# Recognizing a mixed surface on ribosome-recycling factor

The target is ribosome-recycling factor from Candidatus Dojkabacteria. Its site, formed from strands, loops and short helical stretches, sets aromatic and aliphatic side chains among amides and charges. A binder must cover the nonpolar groups without stranding the polar ones. All structures and binding effects described here are computed, not measured.

Target sequence: MSQIIDQATTKFKDVLEHLRKDLSSMRAGRANPQMLDNIKVDVYSQLMPIVQVANITVVDASLLTVKPWDKSTVEAVTNAIKSSDIGIQPIVEGEVIKLPIPPLTEERRLDYVKVMKSKLEEARIAVRQVRKELLDEVANQKDANNLSEDDAERLEKQVQKLVDETNESIETIGKEKEKELMQV

Starting binder, 64 residues: SGPEDLTDEEIRILLPLLRRFLREARRELKTAEGERREETERDIRAGEENMRALERVLEERAAQ

Backbone model:
Amino acid sequence: MSQIIDQATTKFKDVLEHLRKDLSSMRAGRANPQMLDNIKVDVYSQLMPIVQVANITVVDASLLTVKPWDKSTVEAVTNAIKSSDIGIQPIVEGEVIKLPIPPLTEERRLDYVKVMKSKLEEARIAVRQVRKELLDEVANQKDANNLSEDDAERLEKQVQKLVDETNESIETIGKEKEKELMQV
Amino acid sequence: SGPEDLTDEEIRILLPLLRRFLREARRELKTAEGERREETERDIRAGEENMRALERVLEERAAQ
């Protein structure tokens, strides 16, 4: 596989990974433990993932509980949740931290869909920029006599195929996320 | 973030905490009744599963 195609594969994969990360932070209005995946807790002079320092239980669609393995860390875990961008005020009851998940109103669901669609467009713009960079590189190597005309055409077709596949993946990711956000 | 993403130092911090948690939960189980007993049993299972996962990561790293 040529260096340009290896580079293309990596760059398009990075676009998709960035998009998935951006969308994973969006709340779907239902309690699930993955909502806490990005929270780090400052305990024992370490930043540790909350999912490793506590038992996380889904009580129902509207409630998560977080029970630290070490009850002396309840305050640190609570502060980490408060400082995070999940937008949920924790309720401490003894050793257990309750996270009530408010239901999303229709207005709020539509706001999240709007943000999701903005993130999809950002990913599509990134794909177009990567395509331009790769095609400019092919042209530069051809002008330097490092690629034949036939090889340059082949690489351009392979780059376009990767663009098409990446855009299809963006569309699929968006449809899946929209379905999740609109689920009651 | 699975346990595979933790350093050996982080795992060695967590394992004693899980052992202490389990010791305390098993003590609670001796007198627990009804809903509290069911909760304590779930806590014990969760703690045991987490401890096994961390130990497996260390064992796999030691075998490399």
């Amino acid at each position: 596989m040529s260096q340009i195609i290896d580079q293309a594969t990596t760059k398009f994969k990075d676009v998709l990974e960035h998009l998935r990360k951006d969308l994973s932070s969006m709340r779907a209005g239902r309690a699930n433990p993955q909502m806490l995946d990005n929270i780090k807790v400052d305990v024992y002079s370490q930043l540790m993932p909350i999912v490793q320092v506590a038992n996380i239980t889904v009580v129902d669609a509207s409630l998560l509980t977080v029970k630290p393995w070490d009850k002396s860390t309840v305050e640190a875990v609570t502060n980490a949740i408060k400082s995070s961008d999940i937008g949920i005020q924790p309720i401490v009851e003894g050793e257990v931290i309750k996270l009530p998940i408010p239901p999303l109103t229709e207005e709020r669901r539509l706001d999240y869909v709007k943000v999701m669609k903005s993130k999809l467009e950002e990913a599509r713009i990134a794909v177009r920029q990567v395509r331009k960079e790769l095609l400019d590189e092919v042209a530069n190597q051809k002008d330097a006599n490092n690629l034949s005309e036939d090889d340059a055409e082949r690489l351009e077709k392979q780059v376009q195929k990767l663009v098409d596949e990446t855009n299809e993946s963006i569309e699929t990711i968006g449809k899946e996320k929209e379905k999740e956000l609109m689920q009651v | 973030s699975g346990p595979e993403d933790l350093t050996d130092e982080e795992i060695r911090i967590l394992l004693p905490l899980l052992r202490r948690f389990l010791r305390e939960a098993r003590r609670e189980l001796k007198t627990a009744e009804g809903e509290r007993r069911e909760e304590t049993e779930r806590d014990i299972r969760a703690g045991e599963e987490n401890m096994r996962a961390l130990e497996r990561v260390l064992e796999e790293r030691a075998a490399q």

The binder's first helix lays Glu10, Ile13, Leu14 and Leu17 across target Tyr44, Met48 and their neighbours. Leu18 and Phe21 meet target Trp69, as does Asn50 from the second helix. Each step is compared with the parent sequence, the best design so far.

## Step 1

The binder receives p.Ile13Leu + p.Leu17Lys, and the predicted outcome is a steep decline in binding. Both original residues pack against target Tyr44, and Leu17 also touches target Asp70. The variant has no reliable pose, so any attraction between lysine and that aspartate apparently cannot offset the disturbed packing.

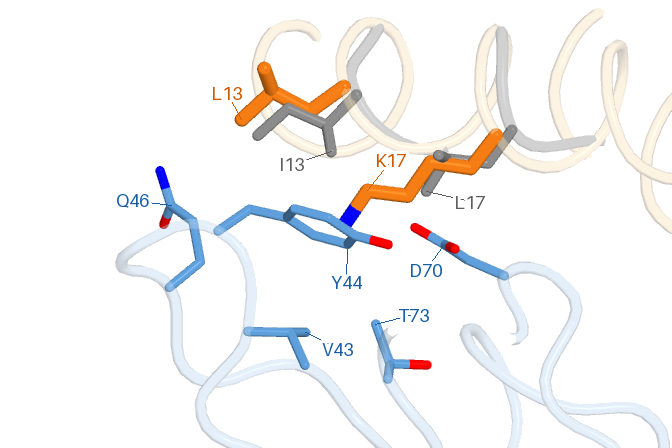
Mutations p.Ile13Leu + p.Leu17Lys on the parent pose near target Tyr44 and Asp70, with old side chains gray, new ones orange and target residues blue. These views use one predicted model apiece and draw its polar contacts as dashes; the text follows the consensus of the predictions, so the two can differ.

## Step 2

The model says p.Arg12Glu + p.Phe21Ala greatly weakens the interface. Position 12 has no steady contact either way. Ala21 still touches target Trp69, but a methyl group probably covers the indole poorly compared with a phenyl ring. Despite new contacts elsewhere, Asn50 leaves that tryptophan and Glu9 loses its hydrogen bond to target Gln46.

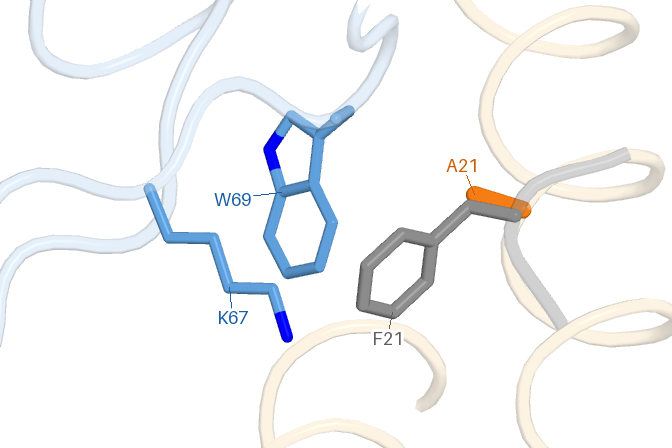
Mutation p.Phe21Ala beside target Lys67 and Trp69.

## Step 3

Predicted affinity for p.Leu17Arg + p.Ala46Phe is severely compromised. A long cation replaces the leucine against target Tyr44 and Asp70, while a bulky ring replaces an alanine that only grazes target Asn55 and Trp69. No dependable pose emerges; charge or crowding could be responsible.

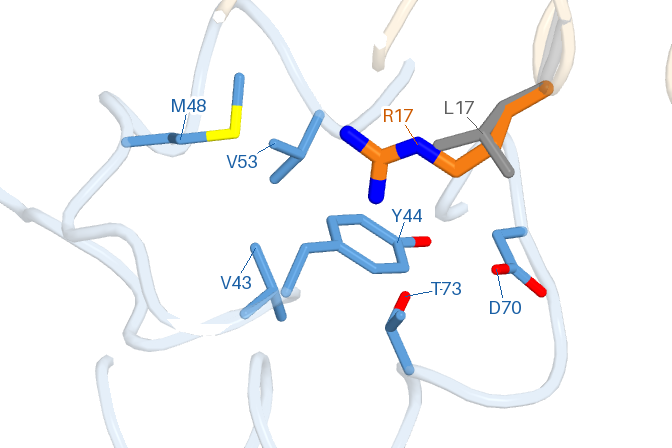
Mutation p.Leu17Arg on the parent pose near target Tyr44 and Asp70.

## Step 4

With p.Ser1Val + p.Ile13Ser, expected binding falls sharply. Ser1 rests on target Pro49 and hydrogen-bonds through its backbone to target Gln52, a bond valine could in principle keep. Serine at 13 removes most of the hydrocarbon facing target Tyr44, making it the likelier reason the complex becomes uncertain.

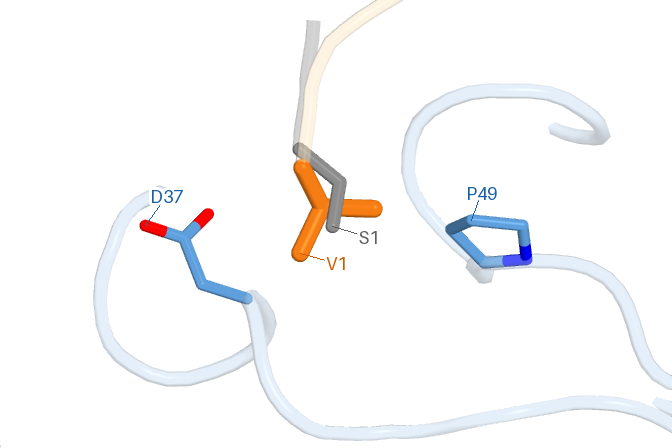
Mutation p.Ser1Val with target Asp37 and Pro49.

## Step 5

According to the model, p.Leu14Arg + p.Leu54Ile leaves a far weaker interface, with no trustworthy pose. Leu14 packs against target Met48, Gln52 and Val53, whereas Leu54 merely brushes that glutamine. The cost of burying a guanidinium group in a largely nonpolar patch is a plausible explanation.

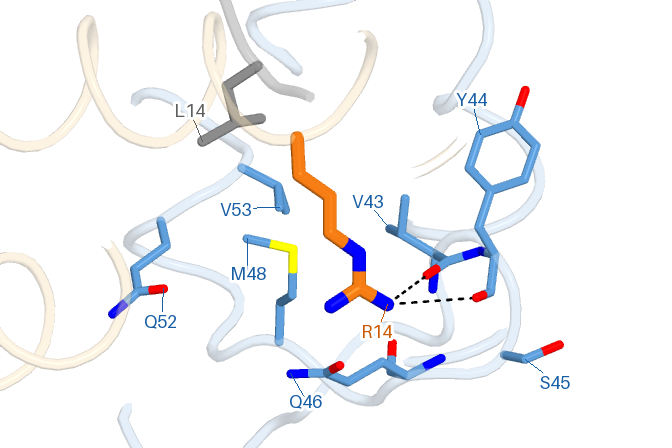
Mutation p.Leu14Arg near target Met48, Gln52 and Val53.

## Step 6

For p.Arg12His + p.Leu17Pro, predicted affinity is improved, and the pair enters the parent sequence. His12, like the arginine, makes no steady contact, and Pro17 retains the packing on target Tyr44 and Asp70. Ile13 gains target Met48, while Glu9 loses its bond to target Gln46.

Proline usually strains a helix and might here adjust how it lies. However, the same gain and loss occur in step 2, so they do not explain the benefit.

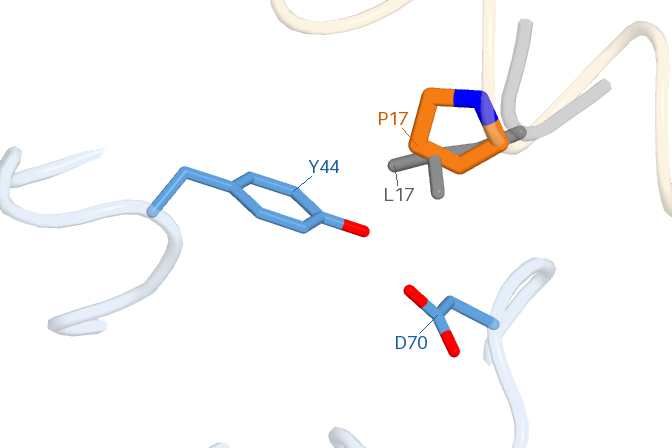
Mutation p.Leu17Pro beside target Tyr44 and Asp70.

## Step 7

Introducing p.Glu10Arg + p.Ile13Leu brings a large decline in predicted binding. In the parent, Glu10 lies on target Met48, and Ile13 spans target Tyr44, Gln46 and Met48. One mutation reverses a charge and the other moves a branch point. Either might spoil this shared patch, and the variant cannot be placed reliably.

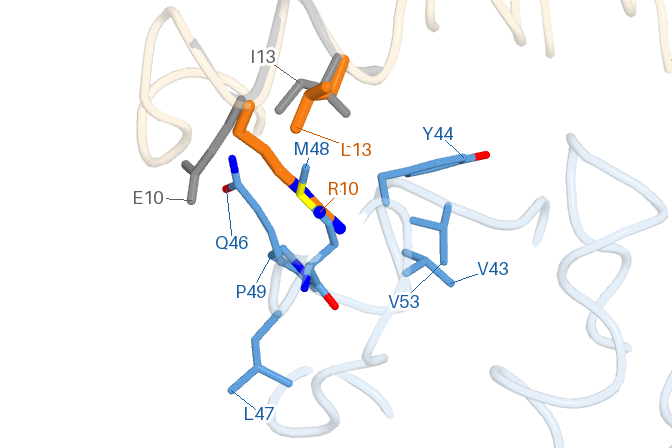
Mutations p.Glu10Arg + p.Ile13Leu on the parent pose near target Tyr44, Gln46 and Met48.

## Step 8

The model indicates that p.Ser1His + p.Asn50Leu weakens the interface greatly. Ser1 supplies a backbone hydrogen bond to target Gln52, and Asn50 packs on target Trp69. Leucine might seem a natural partner for an indole, yet no credible pose results. The parent's contacts do not reveal which mutation is responsible.

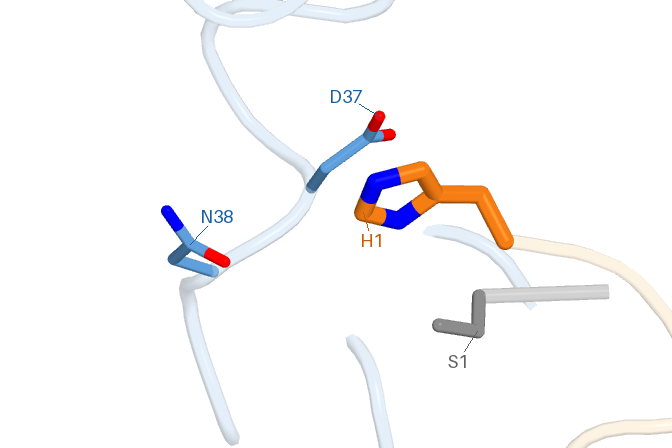
Mutation p.Ser1His on the parent pose near target Asp37 and Asn38.

## Step 9

Computed affinity for p.Glu10Val + p.Ile13Thr is heavily compromised, and the binding mode is unresolved. Valine has less reach toward target Met48 than glutamate. Threonine keeps isoleucine's branching but is smaller and more polar, which probably suits target Tyr44 and Met48 less well.

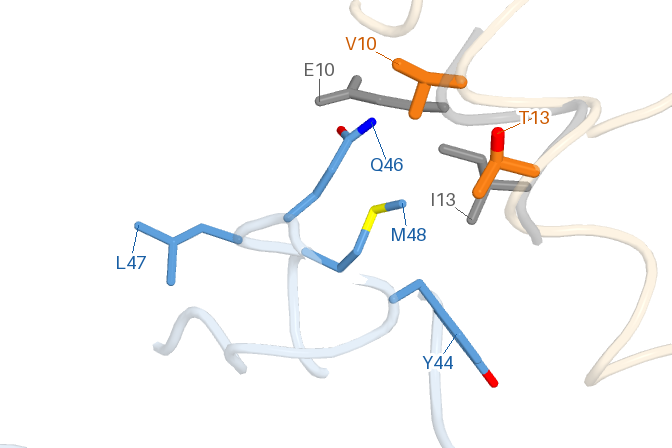
Mutations p.Glu10Val + p.Ile13Thr on the parent pose near target Tyr44 and Met48.

## Step 10

After p.Glu10Lys + p.Arg20Lys, the expected outcome is much poorer binding, without a reliable pose. The exchange at 20 conserves charge in a residue that scarcely reaches target Asp70. Suspicion therefore falls on position 10, where the residue lying against target Met48 turns from negative to positive.

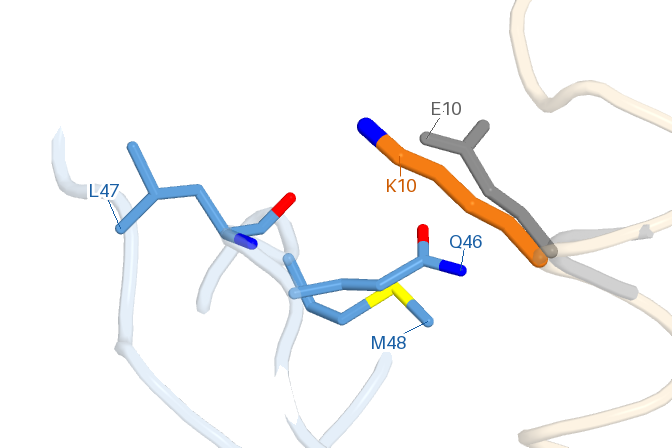
Mutation p.Glu10Lys on the parent pose near target Gln46, Leu47 and Met48.

## Step 11

In the model, p.Glu10Ala + p.Gly47Ser substantially weakens the interface. Ala10 only skims target Gln46 and Met48. Ser47 hydrogen-bonds to target Asn55, where glycine merely brushed target Trp69. The binder shifts, however, pulling Ile13 off target Met48 and Pro17 off target Tyr44. The new bond apparently cannot repay the lost packing.

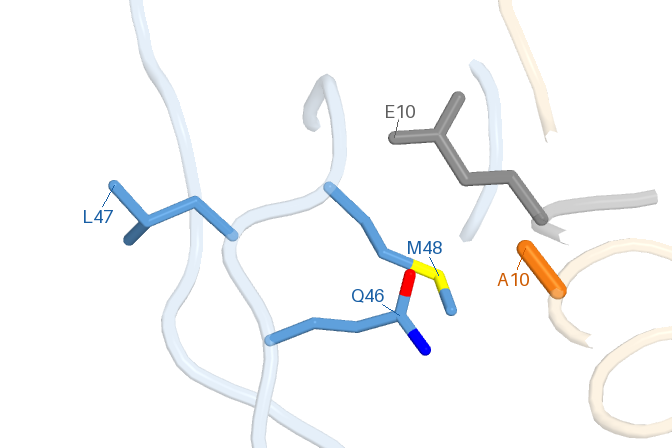
Mutation p.Glu10Ala beside target Gln46, Leu47 and Met48.

## Step 12

The affinity predicted for p.Pro17Thr + p.Leu18Met is much reduced. Threonine replaces the rigid ring against target Tyr44 and Asp70, and flexible methionine replaces the leucine on target Trp69. Both may loosen the fit, but with no dependable pose this remains conjecture.

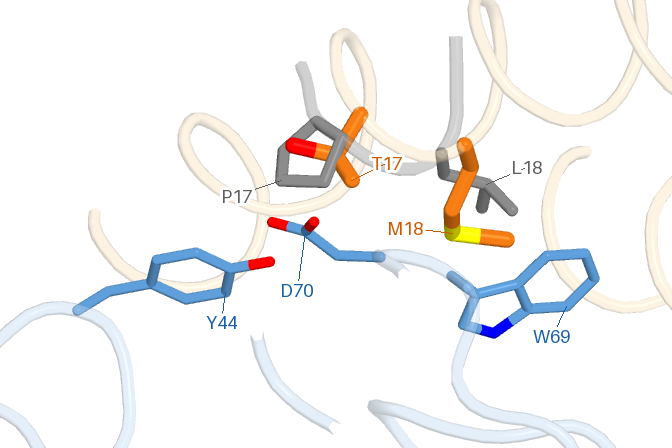
Mutations p.Pro17Thr + p.Leu18Met near target Tyr44, Trp69 and Asp70.

## Step 13

The binder receives p.Glu10Gln + p.Asn50Lys, and the predicted outcome is an improvement, so both are carried forward. Gln10 preserves the packing on target Met48 and adds a hydrogen bond to the backbone of target Leu47. Glutamine has glutamate's reach, but its neutral amide can donate as well as accept. Lys50 keeps the contact with target Trp69 and also packs against and hydrogen-bonds to target Gln52.

Gly2 gains a backbone bond to that glutamine and Glu9 regains target Gln46, although Leu6 leaves target Pro49 and Pro17 leaves target Tyr44. The richer polar network plausibly accounts for the gain, but neither mutation can be credited alone.

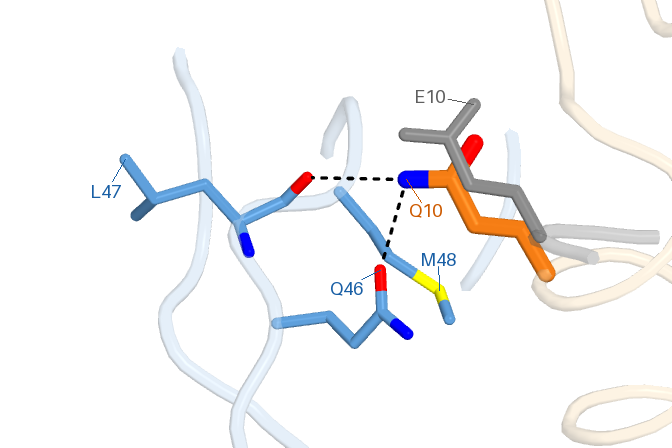
Mutation p.Glu10Gln beside target Gln46, Leu47 and Met48.

## Step 14

The model says p.Leu18Ile + p.Lys50Arg leaves the interface about as strong, and the parent is retained. Both new residues still pack on target Trp69, and Arg50 keeps the hydrogen bond to target Gln52, though not the packing against it. Leu14 picks up target Val53, while Gly2 loses its backbone bond. Similar chemistry seems to do similar work.

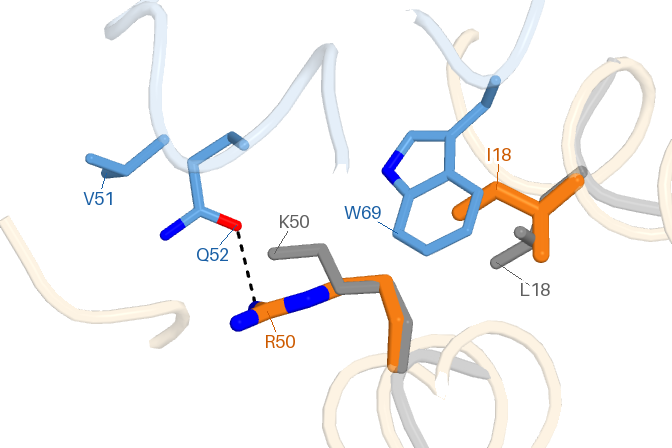
Mutations p.Leu18Ile + p.Lys50Arg near target Gln52 and Trp69.

## Step 15

Predicted affinity for p.Leu14Ile + p.Ala46Ile is essentially unaltered, so the parent stands. Leu14 packs only on target Met48 in this parent, whereas Ile14 also reaches target Gln52 and Trp69. Ile46 turns a glancing contact with target Asn55 into packing. More packing appears elsewhere, but Gly2, Glu9 and Lys50 lose their hydrogen bonds, and the gains and losses appear to cancel.

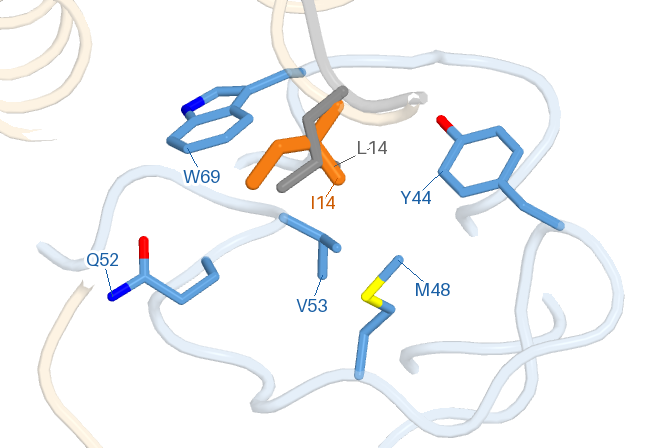
Mutation p.Leu14Ile near target Met48, Gln52 and Trp69.

## Step 16

With p.Ile13Leu + p.Leu14Lys, computed binding declines steeply and no reliable pose remains. Both original residues cover target Met48, with Ile13 also meeting target Tyr44 and Gln46. Lysine, like arginine earlier, probably brings charge where hydrocarbon fits, although leucine at 13 has accompanied large losses before.

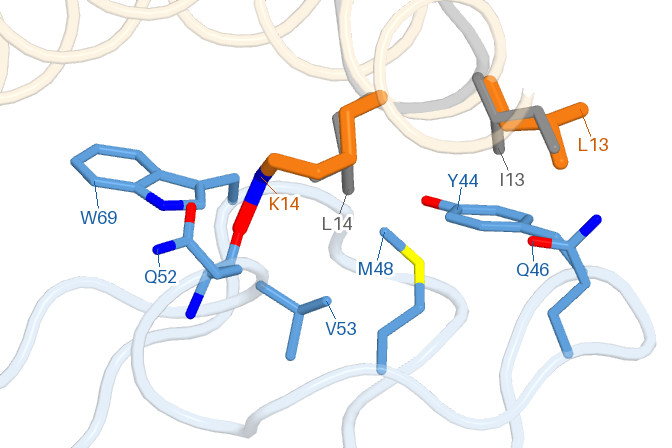
Mutations p.Ile13Leu + p.Leu14Lys on the parent pose near target Tyr44, Met48 and Val53.

## What this target wants from a binder

The best design comes from step 13 and carries p.Glu10Gln + p.Arg12His + p.Leu17Pro + p.Asn50Lys. Its interface is modelled with confidence, and it is predicted to bind far better than the starting design.

Final binder: SGPEDLTDEQIHILLPPLRRFLREARRELKTAEGERREETERDIRAGEEKMRALERVLEERAAQ

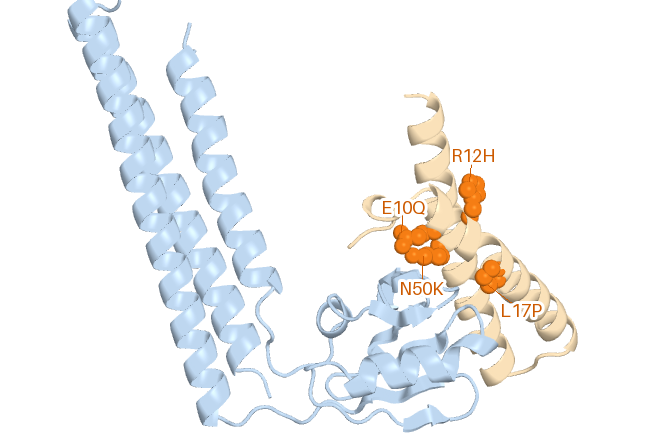
The final complex, with the target pale blue, the binder pale orange and side chains that differ from the start as orange spheres.

The predictions favor a nonpolar centre. Binder Ile13 and leucine or isoleucine at 14 cover the patch around target Met48, with Ile13 extending to target Tyr44. Pro17 sits against target Asp70, while Phe21 and leucine or isoleucine at 18 cover target Trp69.

Around that centre, they favor polar groups with enough reach: Gln10 for the backbone of target Leu47, and lysine or arginine at 50 for target Gln52. The binder's N-terminal backbone also bonds to that glutamine, Glu9 bonds to target Gln46, and Asp43, never varied, forms a salt bridge with target Lys67.

The predictions disfavor positive charge at binder positions 10, 14 and 17, short side chains at 10 and 21, and leucine, serine or threonine at 13. Because every mutation was tested with a partner, these preferences are inferences from pairs.